The target was a GCN5 family acetyltransferase from an unclassified Marinomonas, a member of an enzyme family that transfers acetyl groups from acetyl-CoA. The site ran across several of its strands and the surrounding helices and loops, mixing hydrophobic patches with charged side chains and accessible backbone.

Target sequence: MKEVKEGKAFLESKRLKLRQWQESDLVAFAKLNSDPKVMKFFPNPLGREQSDKLAERLKANISENAYGLWALELLESNTFIGFVGLNKVEVGTGIPDAPMVEIGWRLDASHWGKGYAPEAAKLALDYAFRELKLDEVYSFTSLLNEPSQRVMQKIGMQNTNQDFDHGMLEEGHRLRRHCLYRISSDDWLLTK

The starting binder, a 63-residue minibinder: VTRIEFIRIMITRPSELKAVEETEEELRNSPEGKGLNPKEFEDAFIEKLAKKMPLDYSLKSPE

Folding the sequences together gives this model.
Amino acid sequence: MKEVKEGKAFLESKRLKLRQWQESDLVAFAKLNSDPKVMKFFPNPLGREQSDKLAERLKANISENAYGLWALELLESNTFIGFVGLNKVEVGTGIPDAPMVEIGWRLDASHWGKGYAPEAAKLALDYAFRELKLDEVYSFTSLLNEPSQRVMQKIGMQNTNQDFDHGMLEEGHRLRRHCLYRISSDDWLLTK
Amino acid sequence: VTRIEFIRIMITRPSELKAVEETEEELRNSPEGKGLNPKEFEDAFIEKLAKKMPLDYSLKSPE
């Protein structure tokens, strides 16, 4: 029997678990954050120090809020493959309908195309609606990021047609224009 | 909103707030910072801040 220290499942599906971050995740996380395929819709890939600081932020958020962007682990091999989860978006950022909770993901490219992002995202949505009692959850990405939009569609989200410019990207940046997707608690529960 | 304003709105961690405050103070007190107009100041500030904390806010990978 394998003892799970900081790796205790927070949410679990047939193939995946969403859990708290742990030290052993950092090397694999840095690898995916340096991968141009993964970071295609980011202004820049991350270096090791930046990647570690991001993991520290995400770990702290989960500890403080009882939700966040969880470490995603494949149960079959106990492999860290990225993150999936929920994040608070504050009013005043220019993102429509804030304050709200967004859902997001970032998986290592070698694990794409297997349905892992939608499977993990559905766990996060169920938690958001059943445990956190949220009325709705949002997701947003660059208009150019069609694969991520397909994940949003697969989990039942619909485009709000409220395109906006992301405040962290400079005017004229090719990735600046974003779409906004949403799913309500009522819509989620009707599919169950 | 400016990039600086976006960052300040989204910060929830004391260590990141400290990084923002230190970066602003260091730049404002430097010979470089004292000669910059507001736009130039923001660009320099963001460049220096990126070395101290993640500026990764709600951007998404393909999957």

All structures here were models, and each verdict on binding was a prediction calculated from them rather than a measurement.

At the start, the binder's first helix lay against target Thr93 and Met168, while its tail, residues 54 to 63, stretched from target Arg57 past Glu102 to Trp112. Each design added two mutations to the best binder so far, called the reference, and was compared with it.

Arg3 to Phe with Lys60 to Arg was predicted to diminish binding sharply. In the reference, Arg3 formed a salt bridge with target Glu170, and Lys60 formed one with target Glu102 while fitting against Gly104, Thr141 and Met152. Arginine's broader tip may have suited that space poorly, and phenylalanine could not replace a charge. The complex could not be modelled reliably, however, so neither explanation could be checked.

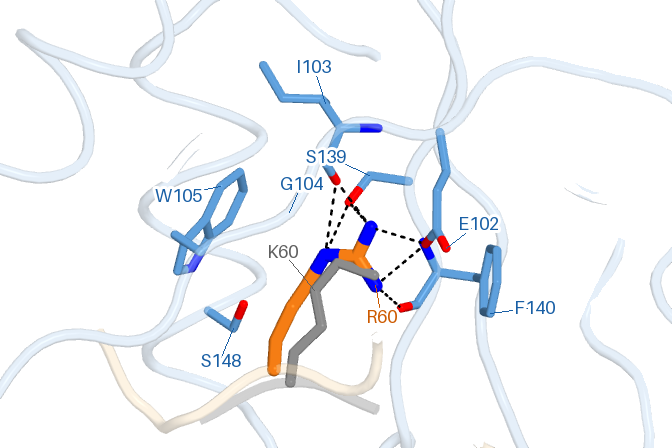
Lys60 to Arg, with the old side chain in gray, the new one in orange, and target residues including Glu102, Trp105 and Phe140 in blue. In every panel, a dashed line is a polar contact in that particular model; the text counts only contacts that most of the models share.

Arg3 to Tyr with Ser61 to Leu was also predicted to diminish binding greatly, again without a dependable structure. Ser61 had sat against target Val38 and Arg106 and hydrogen-bonded to the Trp105 backbone. Leucine removed that hydroxyl and added bulk, though losing the charge at binder position 3 could have mattered as much.

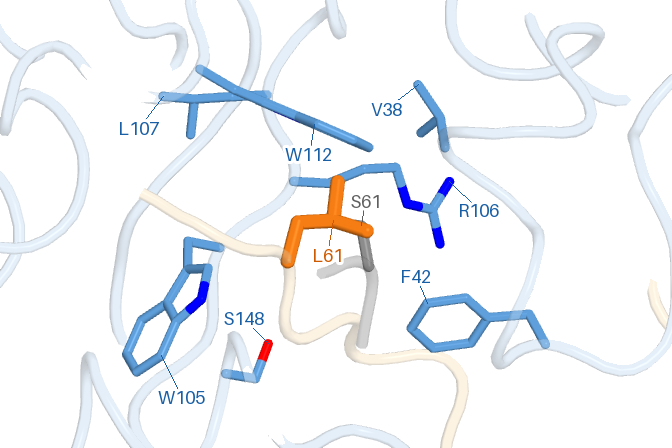
Ser61 to Leu beside target Val38, Trp105 and Arg106.

For Phe6 to Leu with Ile7 to Tyr, the prediction was much diminished binding. Phe6, on the first helix, had spanned two target segments, touching Thr93 and Ile95 as well as His166 through Met168. Leucine no longer reached Ile95 or His166, and binder Tyr7 touched only target Met168, as isoleucine had. The shorter reach at position 6 seemed the likelier cost.

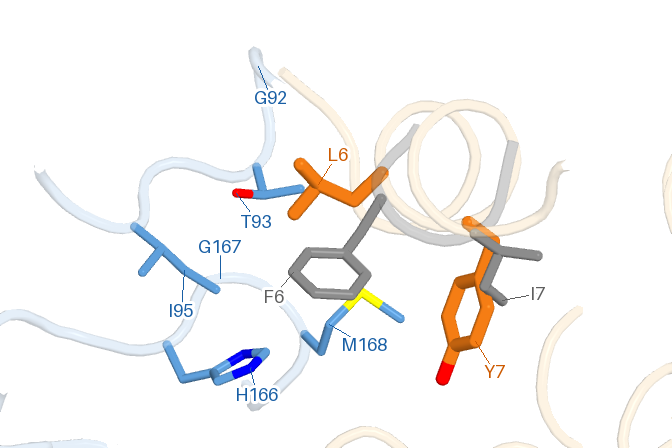
Phe6 to Leu and Ile7 to Tyr near target Thr93, Ile95, His166 and Met168.

Combining Arg3 to Lys with Phe6 to Arg was predicted to diminish binding severely. Both original residues had rested on target Met168. Lysine preserved a positive charge, but arginine put another where an aromatic ring had nestled. With no trustworthy placement of the binder, that mismatch remained only a plausible cause.

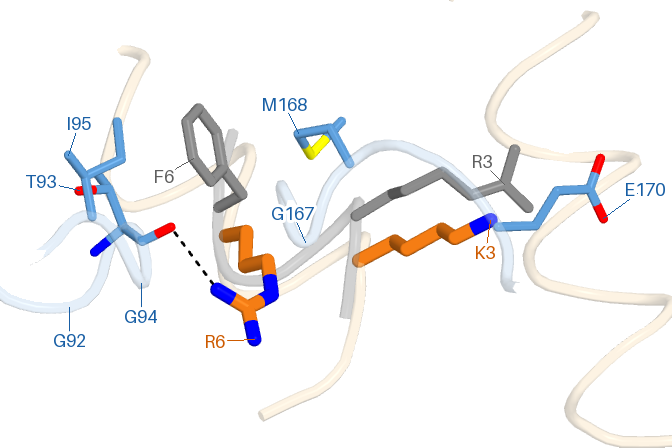
Phe6 to Arg and Arg3 to Lys with target Thr93, Met168 and Glu170.

Glu16 to Met with Asp43 to Ile greatly diminished predicted binding. Glu16, on the second helix, had paired with target Arg57, whereas Asp43, on the fourth, sat near the like-charged target Glu170. Any relief of that repulsion was apparently outweighed, perhaps by the lost salt bridge, but no reliable complex emerged to show how.

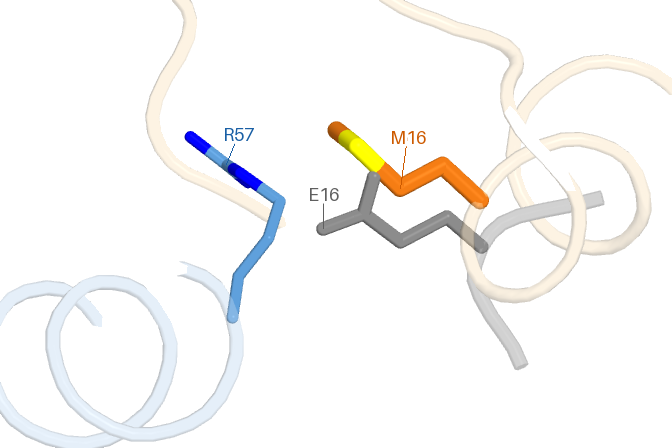
Glu16 to Met next to target Arg57.

Phe6 to Leu with Ile9 to Thr was predicted to diminish binding by a wide margin. Leucine again lost target Ile95 and His166, while threonine only grazed the target's Glu90 to Thr93 stretch, where isoleucine had rested. Neighboring binder Met10 also lost Glu90 and Thr93, suggesting a looser first helix overall.

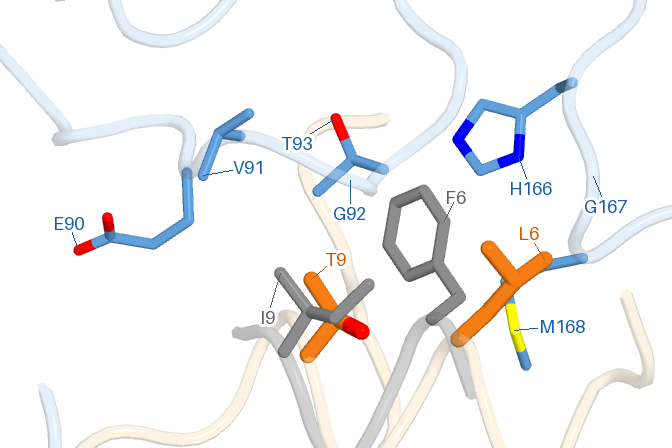
Phe6 to Leu and Ile9 to Thr with target Glu90, Thr93 and Met168.

With Arg13 to Lys and Glu63 to Lys, binding was predicted to diminish. Residue 13, in the loop after the first helix, traded a salt bridge with target Glu56 for one with Glu64. At the tail's end, Lys63 still touched target Trp112 but lost the backbone hydrogen bond with Leu107 and the bond to Gly113, which may have left the tip less secure.

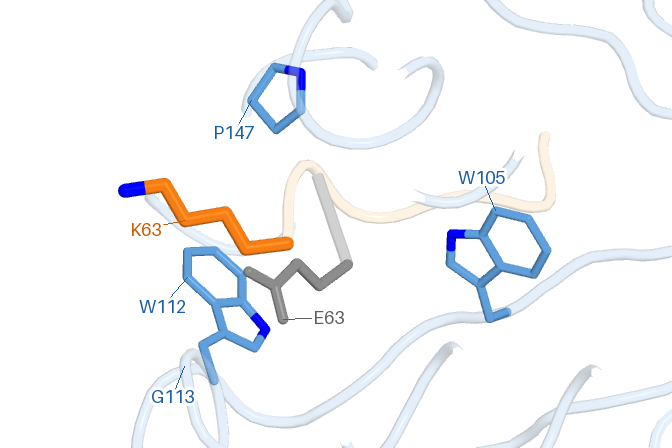
Glu63 to Lys near target Trp112, Gly113 and Pro147.

Leu59 to Ile with Ser61 to Leu was predicted to diminish binding substantially. Residue 59 left target Phe42, Pro43 and His166 for Glu102 and Gly104. Leu61 touched target Trp105 and Ser148 but lacked serine's hydrogen bonds, and binder Pro62 lost its backbone bond with Ser148. The tail apparently could not fit these shapes without rearranging.

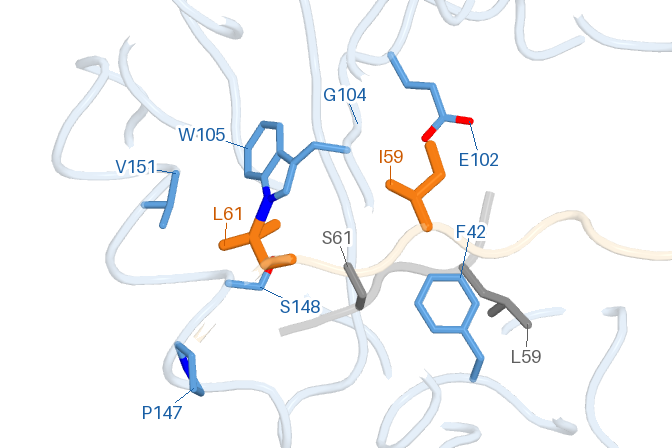
Ser61 to Leu and Leu59 to Ile among target Phe42, Glu102, Trp105 and Ser148.

The design carrying Val1 to Thr and Phe6 to Tyr had diminished predicted binding. Tyrosine kept most of the ring's contacts and hydrogen-bonded to target His166, but lost Ile95. Binder residues 1 and 10 both lost target Thr93. The new hydrogen bond seemingly did not repay the lost packing.

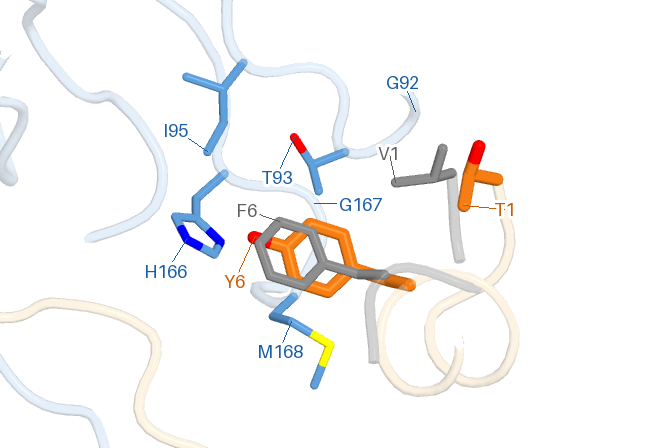
Phe6 to Tyr and Val1 to Thr beside target Thr93, Ile95 and His166.

Met10 to Ala with Asp56 to Glu was likewise predicted to diminish binding. Methionine had covered target Val89, Glu90 and Thr93, while alanine scarcely reached Thr93. In the tail, the longer acid kept the salt bridge with target Arg106, but its backbone no longer bonded to Arg57. Either loss could have contributed.

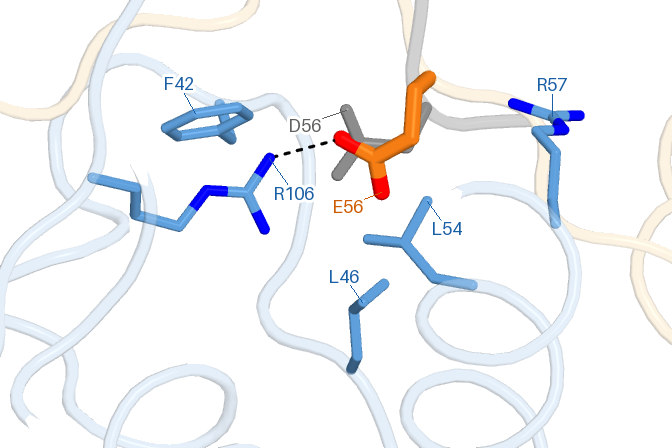
Asp56 to Glu with target Leu54, Arg57 and Arg106.

Pro54 to His with Glu63 to Leu was predicted to diminish binding drastically, leaving the starting binder as the reference. Pro54 had leaned on target Lys53, Leu54 and Arg57, and its rigid ring may have steered the tail into the site. Glu63 had held the far end against target Trp112. The model gave no credible arrangement from which to separate the two effects.

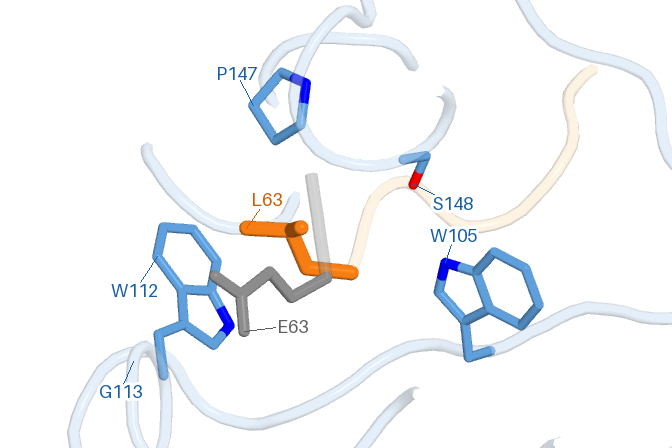
Glu63 to Leu near target Trp112, Gly113 and Pro147.

Arg13 to Met with Ser61 to Gly was predicted to boost binding, and this design became the reference. Methionine kept arginine's contacts with target Glu56, Arg57 and Ala60, giving up the salt bridge but also removing a positive charge beside Arg57. Glycine bonded to target Trp105 through its backbone and retained the bond to Asn145, while binder Lys60 settled against target Phe140. Glycine's small size and flexibility may have helped the tail fit, though neither mutation was tested alone.

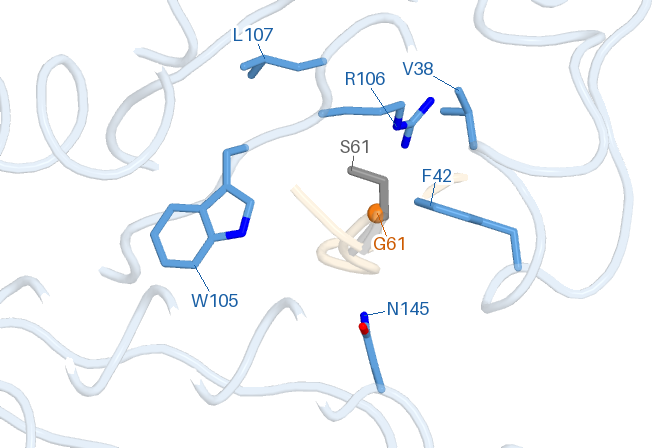
Ser61 to Gly with target Val38, Trp105 and Asn145.

On that background, Leu59 to Lys with Glu63 to Pro was predicted to diminish binding. Lysine left target Phe42 and His166 for Leu69 and Phe83, bringing its charge near Arg57. Proline, which has no backbone NH to donate, lost the bond with target Leu107 and moved from Trp112 to Pro147 and Val151. Both changes looked potentially costly.

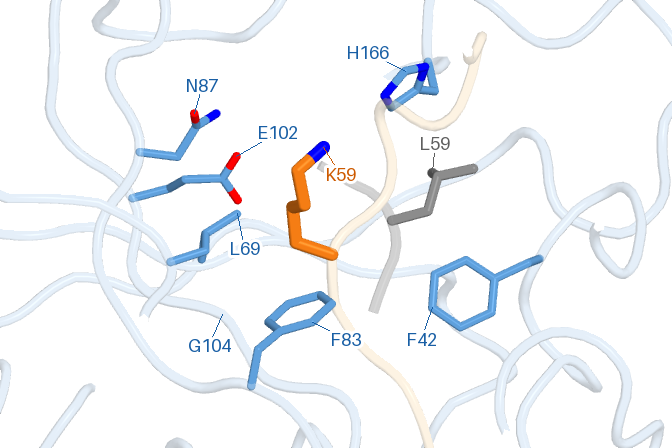
Leu59 to Lys among target Phe42, Leu69, Phe83 and His166.

Ser58 to Leu with Glu63 to Asn sharply diminished predicted binding. Serine had hydrogen-bonded to target Glu102 and touched Phe140, whereas leucine made only glancing contacts elsewhere. The binder shifted, and Asn63 left target Leu107 and Trp112 for Ile103, Trp105, Ser139 and Thr141. This suggested a displaced tail, for which new hydrogen bonds were poor compensation.

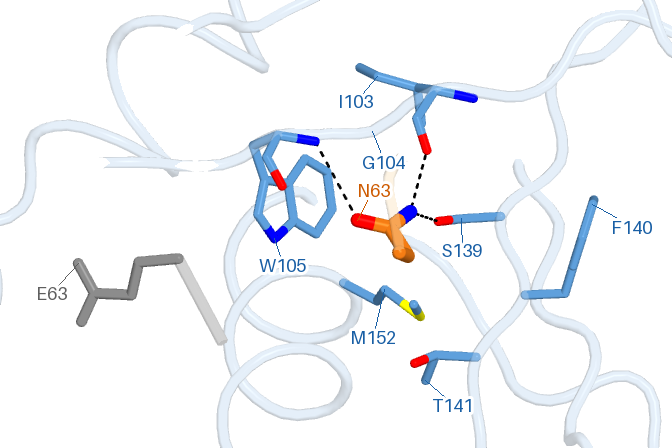
Glu63 to Asn, with the old binder superimposed on the new placement, near target Ile103, Trp105, Ser139 and Thr141.

Ile9 to Ala with Glu63 to Leu gave a predicted boost in binding, and both joined Met13 and Gly61 in the reference. Leucine kept the backbone bond with target Leu107 and the contact with Trp112, losing the Gly113 bond but adding Pro147. Alanine touched only target Gly92, while binder Gly61 exchanged its bond to target Trp105 for one to Ser148. Better hydrophobic packing at the tip was a reasonable explanation, although alanine may have contributed. The result also pointed toward Pro54 to His as the trouble in the earlier Leu63 design.

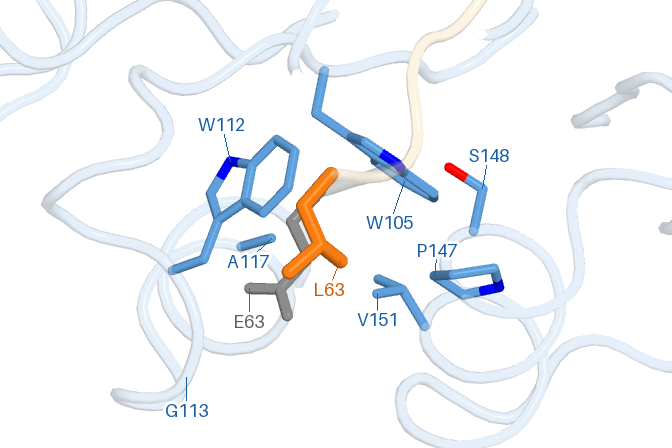
Glu63 to Leu beside target Trp112, Ala117, Pro147 and Val151.

Lys60 to His with Leu63 to Asp was predicted to diminish binding, so neither was kept. Histidine hydrogen-bonded to target Ile103, Trp105, Ser139 and Ser148 but lacked the salt bridge with Glu102. Aspartate retained target Trp112 while losing Leu107 and Pro147. The added polar contacts apparently could not offset the missing charge pair and looser tip.

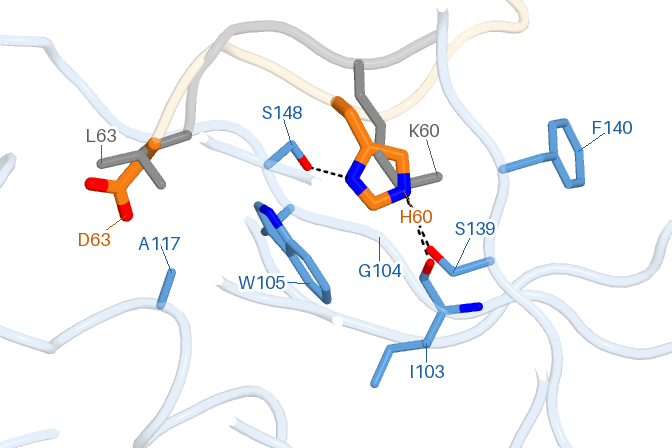
Lys60 to His and Leu63 to Asp with target Ile103, Trp105, Ser139 and Ser148.

The best design overall carried Ile9 to Ala, Arg13 to Met, Ser61 to Gly and Glu63 to Leu, and its interface was modelled with confidence.

Its sequence: VTRIEFIRAMITMPSELKAVEETEEELRNSPEGKGLNPKEFEDAFIEKLAKKMPLDYSLKGPL

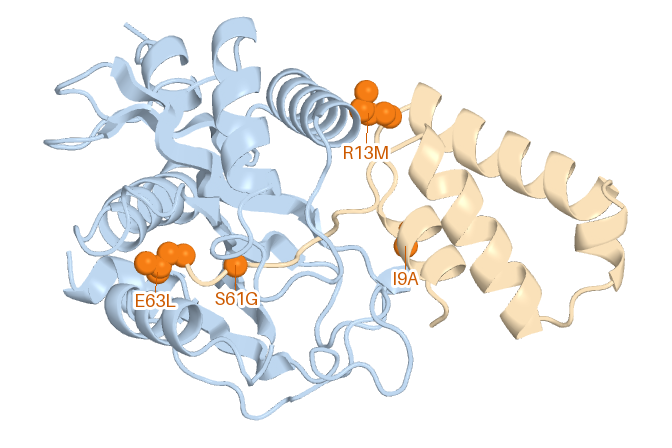
The whole final complex, with the target in pale blue, the binder in pale orange and the side chains that differ from the start as orange spheres.

Because mutations came in pairs, preferences at single positions remained inferences. On the binder's first helix, the predictions favored Phe6 spanning target Ile95 and His166, supported by Met10 against Val89 and Thr93. Alanine sufficed at binder position 9, and neutral methionine suited position 13. They also favored keeping the salt bridges from binder Arg3, Glu16 and Asp56 to target Glu170, Arg57 and Arg106, respectively.

In the tail, the predictions favored rigid Pro54, small polar Ser58, hydrophobic Leu59 against target Phe42, and Lys60 paired with target Glu102. Beyond these came a minimal Gly61, then Pro62 and a nonpolar Leu63 against target Trp112 and Pro147. They disfavored losing the ring at position 6, adding bulk at 58 or 61, replacing the lysine at 60, and ending the binder with a residue that gave up the backbone bond to target Leu107.